The target is a TfoX N-terminal domain-containing protein from unclassified Chloroflexota.

Target sequence: MPGFAKSPPELVERFDVVAAEFPDVARRLTFGYPCLYVGGNMVSGLYESRWFVRLGAADTADALALDGAAPFEPMPGRPMTGYTLLPPAVIGDDEAIRLWVERAIDFGATLPPKTPKSKPKPRPTI

Starting minibinder: HLSAGEQEAKQRLIAELEDEVNALMKELMEIMSKNATPEQQRAVKGAFPAMFGEATEPEQYLEMVRQIKALKEKYSQ

A model of the two together, with the target as the first chain:
Amino acid sequence: MPGFAKSPPELVERFDVVAAEFPDVARRLTFGYPCLYVGGNMVSGLYESRWFVRLGAADTADALALDGAAPFEPMPGRPMTGYTLLPPAVIGDDEAIRLWVERAIDFGATLPPKTPKSKPKPRPTI
Amino acid sequence: HLSAGEQEAKQRLIAELEDEVNALMKELMEIMSKNATPEQQRAVKGAFPAMFGEATEPEQYLEMVRQIKALKEKYSQ
């Protein structure tokens, strides 16, 4: 996506390794960044060099307690409710990052669907 | 209280509007990379991802479409 800073290639590779462990979760580009969606609700993704997760209230409190974590606020001063930027120590830890992404996926499964459960299945060509 | 059919139609409309917002945003950022200041670009890069993540109703996506189209016009001359 022009104008948005690209995520480092090694970070995208790590994201895709984690995403491959959850094959039923939709991977889509959102403004050029790879993101995961459950029922059309965004649950995790990349933004520049950062990796965010969307969580319920209790898990949000736990994530924000991590040293170096922060609310996700692409518009400064206006944090997106339930979205947390994961700190580098978590992103660099294969077990930790998988756990937080799994928690985000579980949270997304509790939300009302916004879009069909997955991208529409291929329709017969007319 | 929407019927099952009405709920499905709403969900399909949202999916279409999300695709449109993403496509328009790509076009806008191409235009703004040439014609807008870094400050102007940062405002757009913050506002639309936030609106996109918070939207739950078709009207909110339609508003994003309208705003992006207006900005495309503004920066295209």

All structures here are computed rather than measured, so every effect on binding is a prediction.

The first step, K72I, is predicted to be harmless, ranking about level with the starting design. Binder position 72 lies on helix 3, and neither lysine nor isoleucine keeps steady contact with the target, which probably explains why losing the charge matters so little. The starting design remains the template, the best design so far and the one that receives the next edits.

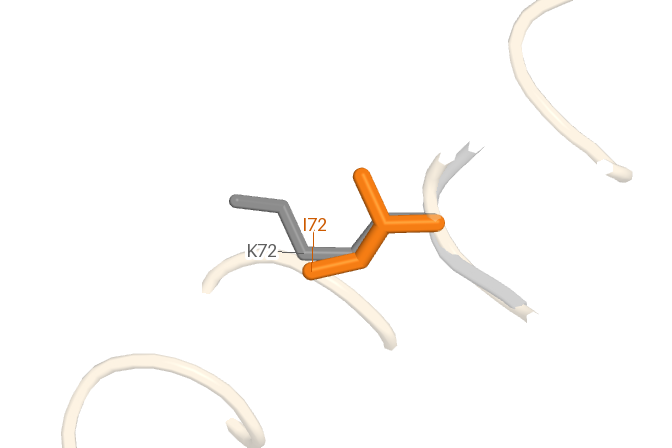
K72I, with the old side chain gray and the new one orange; target residues, blue in close-ups, are too distant to be drawn here. Each close-up shows one of several predicted models, with close polar atoms joined by dashes; the description keeps to bonds found in a majority of the models.

I14K+M29S+G46R ranks far worse and is dropped. In the template, I14 on helix 1 rests against target T115, M29 on the same helix covers target G3 and F4, and G46 on helix 2 grazes target P74 and M75. The variant cannot be placed reliably on the target. Removing two hydrophobic side chains could be responsible, as could putting a long, charged arginine where there was only glycine.

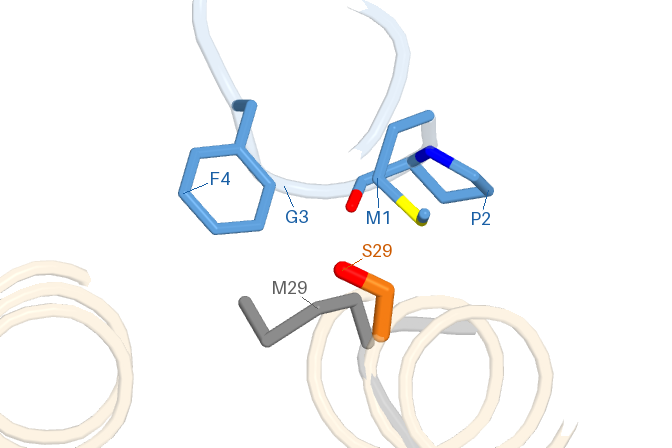
M29S, overlaid on the template's pose, with target M1, P2, G3 and F4.

R12L+A47K+F52Y scores above the template and replaces it. On helix 1, R12 only brushes target P116, whereas leucine packs against both P116 and P120, a reasonable match of nonpolar side chain and proline rings. On helix 2, K47 skims target M75 as alanine did, and Y52 keeps the phenylalanine's contacts with target T30 and F31. The leucine shows the clearest change, but the gain belongs to the three edits together.

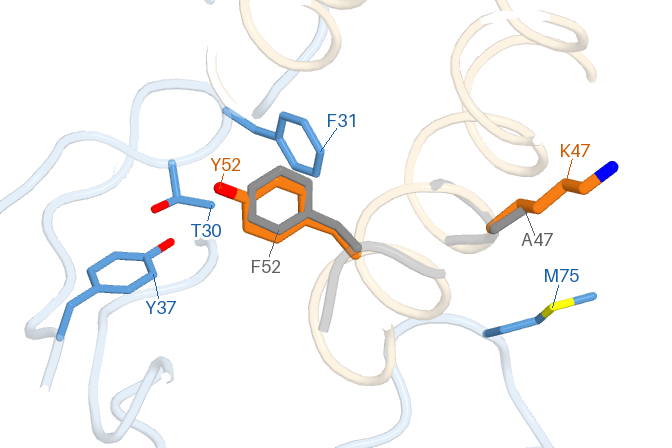
F52Y+A47K with target T30, F31, Y37 and M75.

K26F is predicted to be very harmful and is not kept. The helix 1 lysine lies against target M1, while phenylalanine finds no lasting partner. The binder also shifts, separating its L12 from target P120 and its M29 from target P2. The cost seems to involve the seating of helix 1 as a whole, though the contacts do not show why it moves.

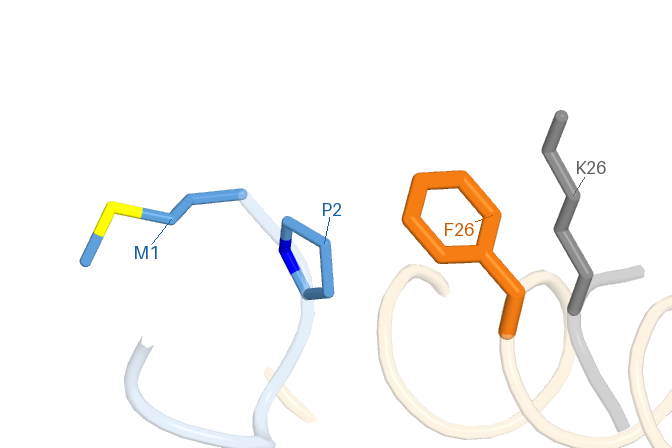
K26F with target M1 and P2.

The next step, Q11H+E30W+G46L, scores far below the template. Before the edits, binder Q11 lies along target K114, T115 and P116, E30 meets target P2, and G46 sits at the fringe of target P74 and M75. Afterward the complex has no dependable arrangement. This is another loss involving G46, which suggests limited room there, although either new ring on helix 1 could also interfere. All three edits are discarded.

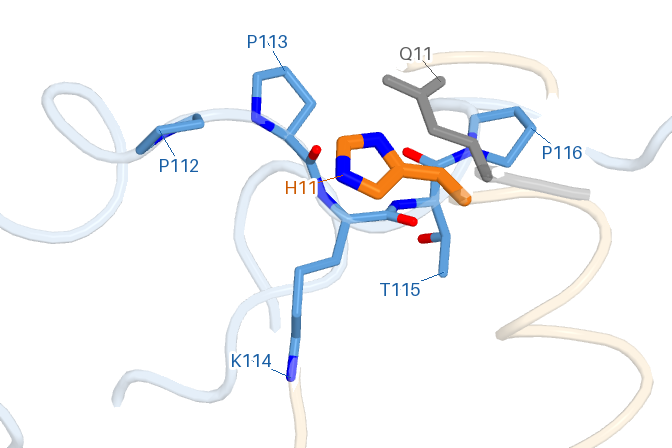
Q11H, overlaid on the template's pose, with target P112 through P116.

E54Q is predicted to be harmless but brings no gain, so the template keeps glutamate. At the end of helix 2, E54 makes only glancing contact with target P79, M80 and T81, and glutamine settles against M80. A neutral amide may sit more easily beside methionine, but the closer contact leaves the ranking about the same.

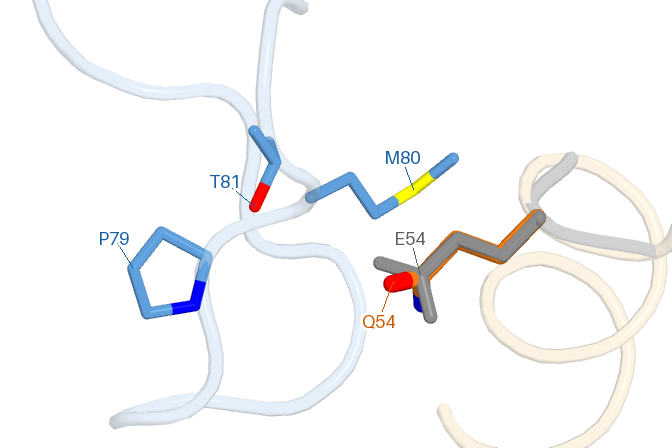
E54Q with target P79, M80 and T81.

With A50Y+Y52F, the design ranks far worse, and the template stands. Binder A50 fits against target M80, but tyrosine there holds no steady contact. The binder adopts a different pose, in which its F52 meets target F31, Y47, P74 and M80 and leaves T30. Since the starting design accommodates phenylalanine at 52, the likelier cause is a tyrosine too bulky for the alanine's place.

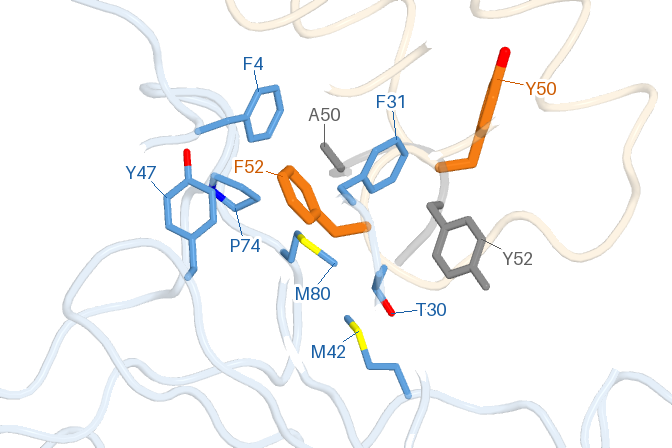
Y52F+A50Y with target F4, T30, F31, M42, Y47, P74 and M80.

I14E+E18D+G46W is predicted to be strongly harmful and is set aside. It puts a charge where binder I14 meets target T115, shortens the acid at 18 that forms a salt bridge with target R28, and places the largest side chain at 46, near target P74 and M75. No trustworthy pose emerges. Each edit is a plausible liability, but replacing G46 is the recurring one.

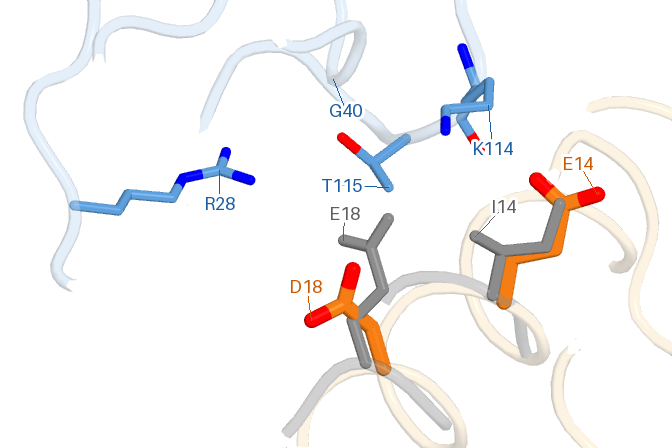
E18D+I14E, overlaid on the template's pose, with target R28, G40, K114 and T115.

E18W+E30M scores below the template and is not carried forward. Tryptophan trades the salt bridge to target R28 for packing against R28, Y37, G40 and T115, while methionine at 30 keeps the contact with target P2. Elsewhere, binder F48 gains target F31 and binder Y52 gains target Y37. Broader contact thus need not make a better design. The lost charge pair may outweigh it, though neither edit is tested alone.

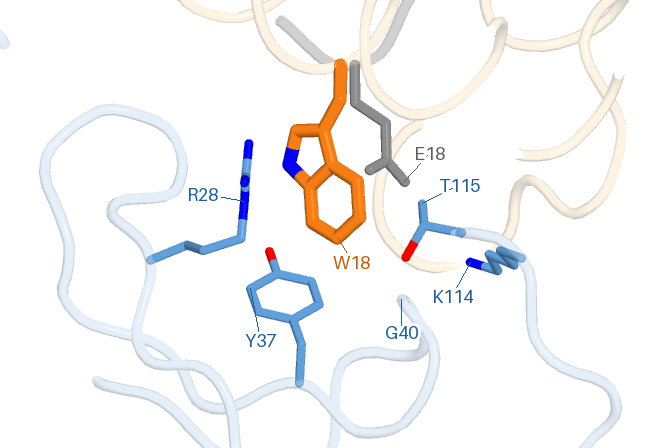
E18W with target R28, Y37, G40, K114 and T115.

Q11W ranks worse, so glutamine stays. Tryptophan retains the contacts with target K114, T115 and P116 and adds P113. Binder K47 closes on target M75, but binder L12 loses target P120. One reading is that a large ring on this target loop disturbs the neighboring packing, whereas the slimmer, polar glutamine leaves room for it.

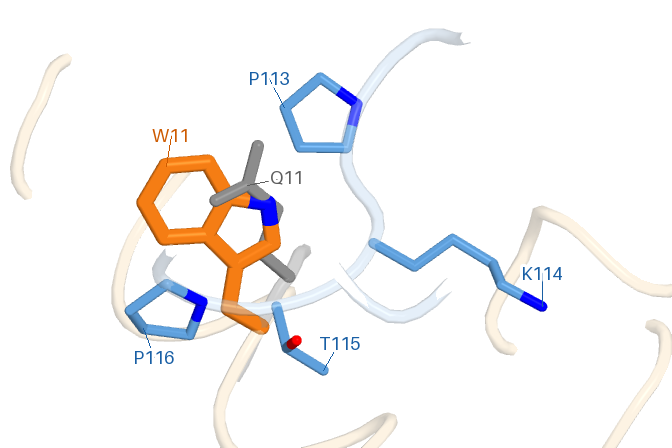
Q11W with target P113, K114, T115 and P116.

E54M is predicted to be helpful and enters the template. Where glutamate hardly reaches target P79, M80 and T81, methionine packs against M80 and Y83. A flexible, nonpolar side chain plausibly suits this patch of methionine and aromatic ring. The earlier E54Q also removes the charge but gains nothing, so in this template the benefit seems to require more than neutrality.

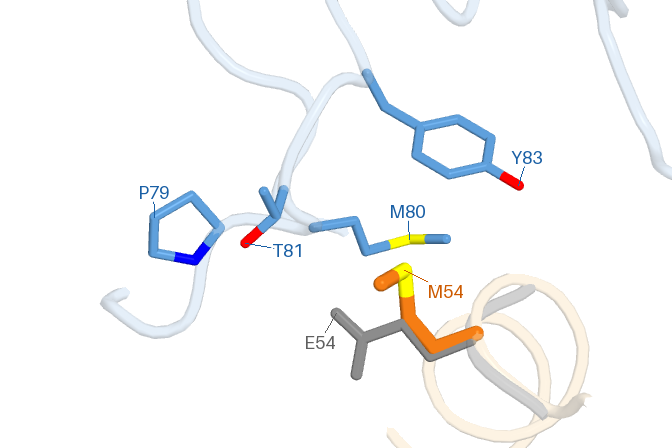
E54M with target P79, M80, T81 and Y83.

G46Q+G53N scores far below the new template, and both helix 2 glycines are retained. Binder G46 lightly touches target P74 and M75, and the backbone of G53 forms a hydrogen bond with target Y83. The variant has no reliable placement. The glycines may let the helix approach the target closely, so that added side chains push it away, but their separate roles are unresolved.

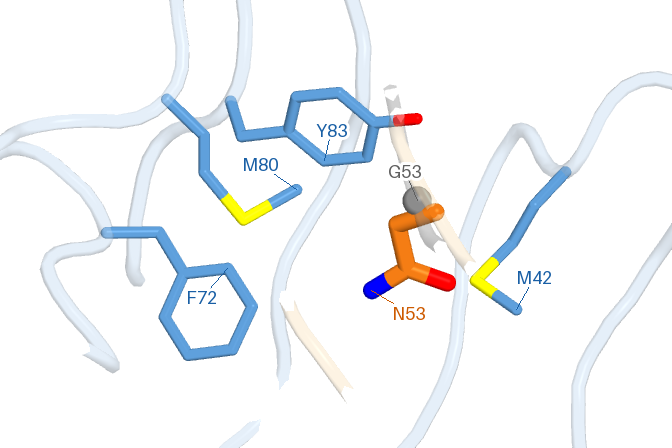
G53N with target M42, F72, M80 and Y83.

M29W+G46M ranks far worse, leaving the template unchanged. Binder M29 lies across target P2, G3 and F4, and G46 borders target P74 and M75; with both replaced, the model finds no convincing pose. Tryptophan may crowd the target's N-terminal segment. However, arginine, leucine, tryptophan, glutamine and methionine at 46 all accompany the same result, which points toward a lack of space regardless of chemistry.

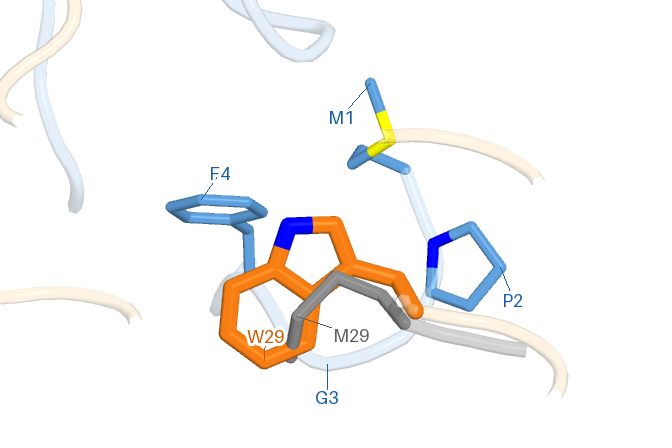
M29W, overlaid on the template's pose, with target M1, P2, G3 and F4.

L12N+P49F ranks better and becomes the template. On helix 2, P49 contacts target F4, F31 and Y47, whereas phenylalanine reaches a largely aromatic and sulfur-containing group of target residues: T30, F31, Y33, C35, M42, Y47, F52 and F72. Asparagine at 12 gives up the leucine's packing on target P116 and P120, leaving a faint touch on P116.

Other contacts rearrange as well. Binder M29 gains target F31, M32 gains target F4, and Q41 forms a hydrogen bond to the backbone of target G3. Binder E18 loses a salt bridge with target K114, and N22 loses its packing and hydrogen bond with target F31. Filling a hydrophobic pocket is the likeliest source of the gain, perhaps aided by removing a proline from a helix, but P49F is not tested alone.

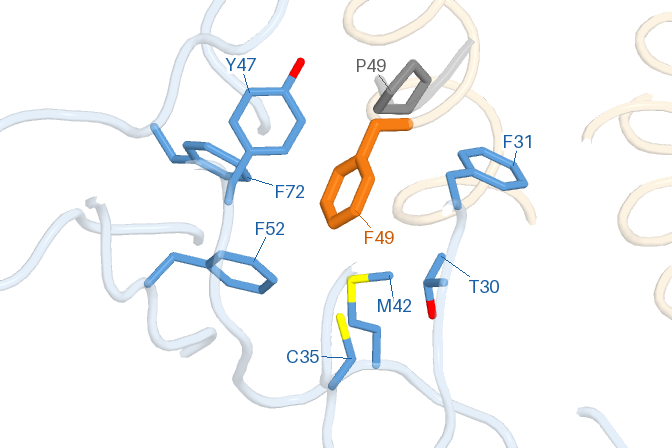
P49F with target T30, F31, C35, M42, Y47, F52 and F72.

N12E+M54Q scores about level with the template, which is kept. Glutamate at 12 grazes target P116 just as asparagine does. Glutamine at 54 holds target M80 but loses Y83. Given the earlier gain from methionine, the contacts do not explain the tie. Position 54 may matter less once F49 is present, or the two edits may offset each other.

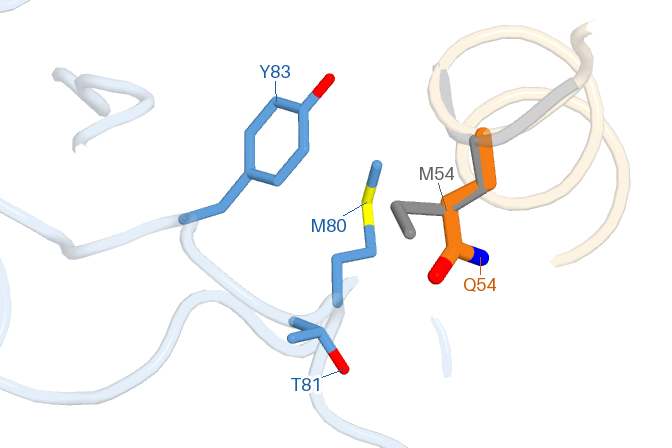
M54Q with target M80, T81 and Y83.

M54L+A55Y is predicted to be harmless, with no advantage, and is not adopted. Leucine preserves the methionine's packing against target M80 and Y83. In the following binder loop, residue 55 bonds to target K114 through its backbone, which tyrosine supplies as well as alanine does. Keeping both interactions probably accounts for the similar rank.

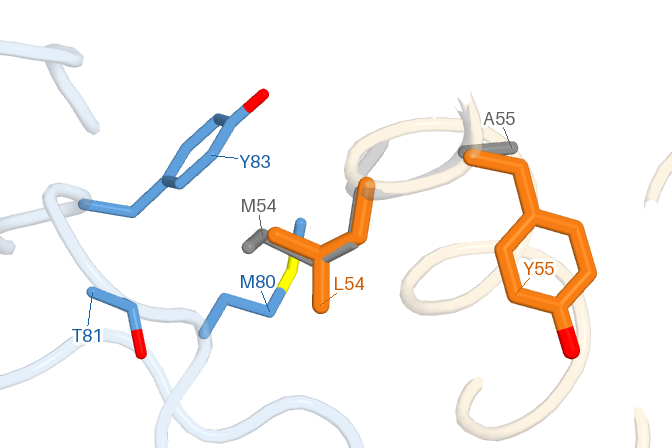
M54L+A55Y with target M80, T81 and Y83.

The best design overall is the template produced by L12N+P49F. It carries R12N+A47K+P49F+F52Y+E54M relative to the start, ranks far better than that design, and has a confidently predicted interface.

Final sequence: HLSAGEQEAKQNLIAELEDEVNALMKELMEIMSKNATPEQQRAVKGKFFAMYGMATEPEQYLEMVRQIKALKEKYSQ

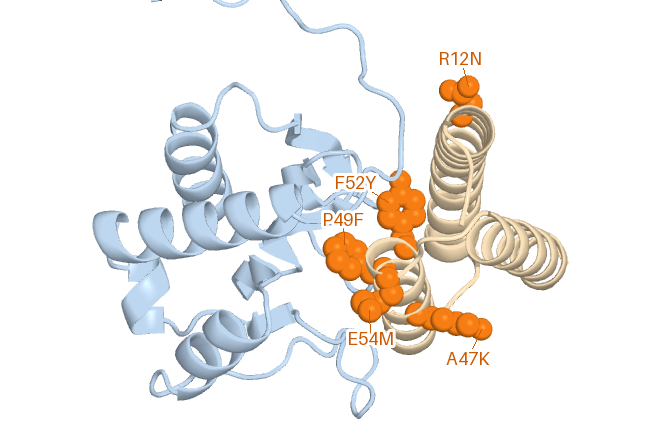
The whole final complex, with the target pale blue, the binder pale orange and side chains that differ from the start as orange spheres.

The predictions favor a binder whose helix 2 lies close to the target and puts phenylalanine at position 49 into the pocket around target Y33, M42, Y47, F52 and F72. Beside it, nonpolar and aromatic side chains at binder 21, 25, 29, 48 and 52 surround target F31. Small residues appear preferable nearby: glycine at binder 46 and 53, whose backbones bond to target Y47 and Y83 in the final model, and alanine at 50 against target M80. That evidence comes from combined edits and is strongest for 46. Methionine at 54 is favored over glutamate, with leucine and glutamine tolerated in the later combinations.

Around this core, the best model has polar contacts from binder Q41 to target G3, from K45 to target G3, Y33 and E48, and from Y61 and the backbone of 55 to target K114. Glutamine at binder 11 suits the target's K114 to P116 loop, while binder 12 and 72 appear permissive. The predictions argue against adding a side chain at 46, tryptophan at 11 and phenylalanine at 26, and, less certainly, against large rings at 18 or 50. They favor aromatic bulk where the target offers a pocket to receive it.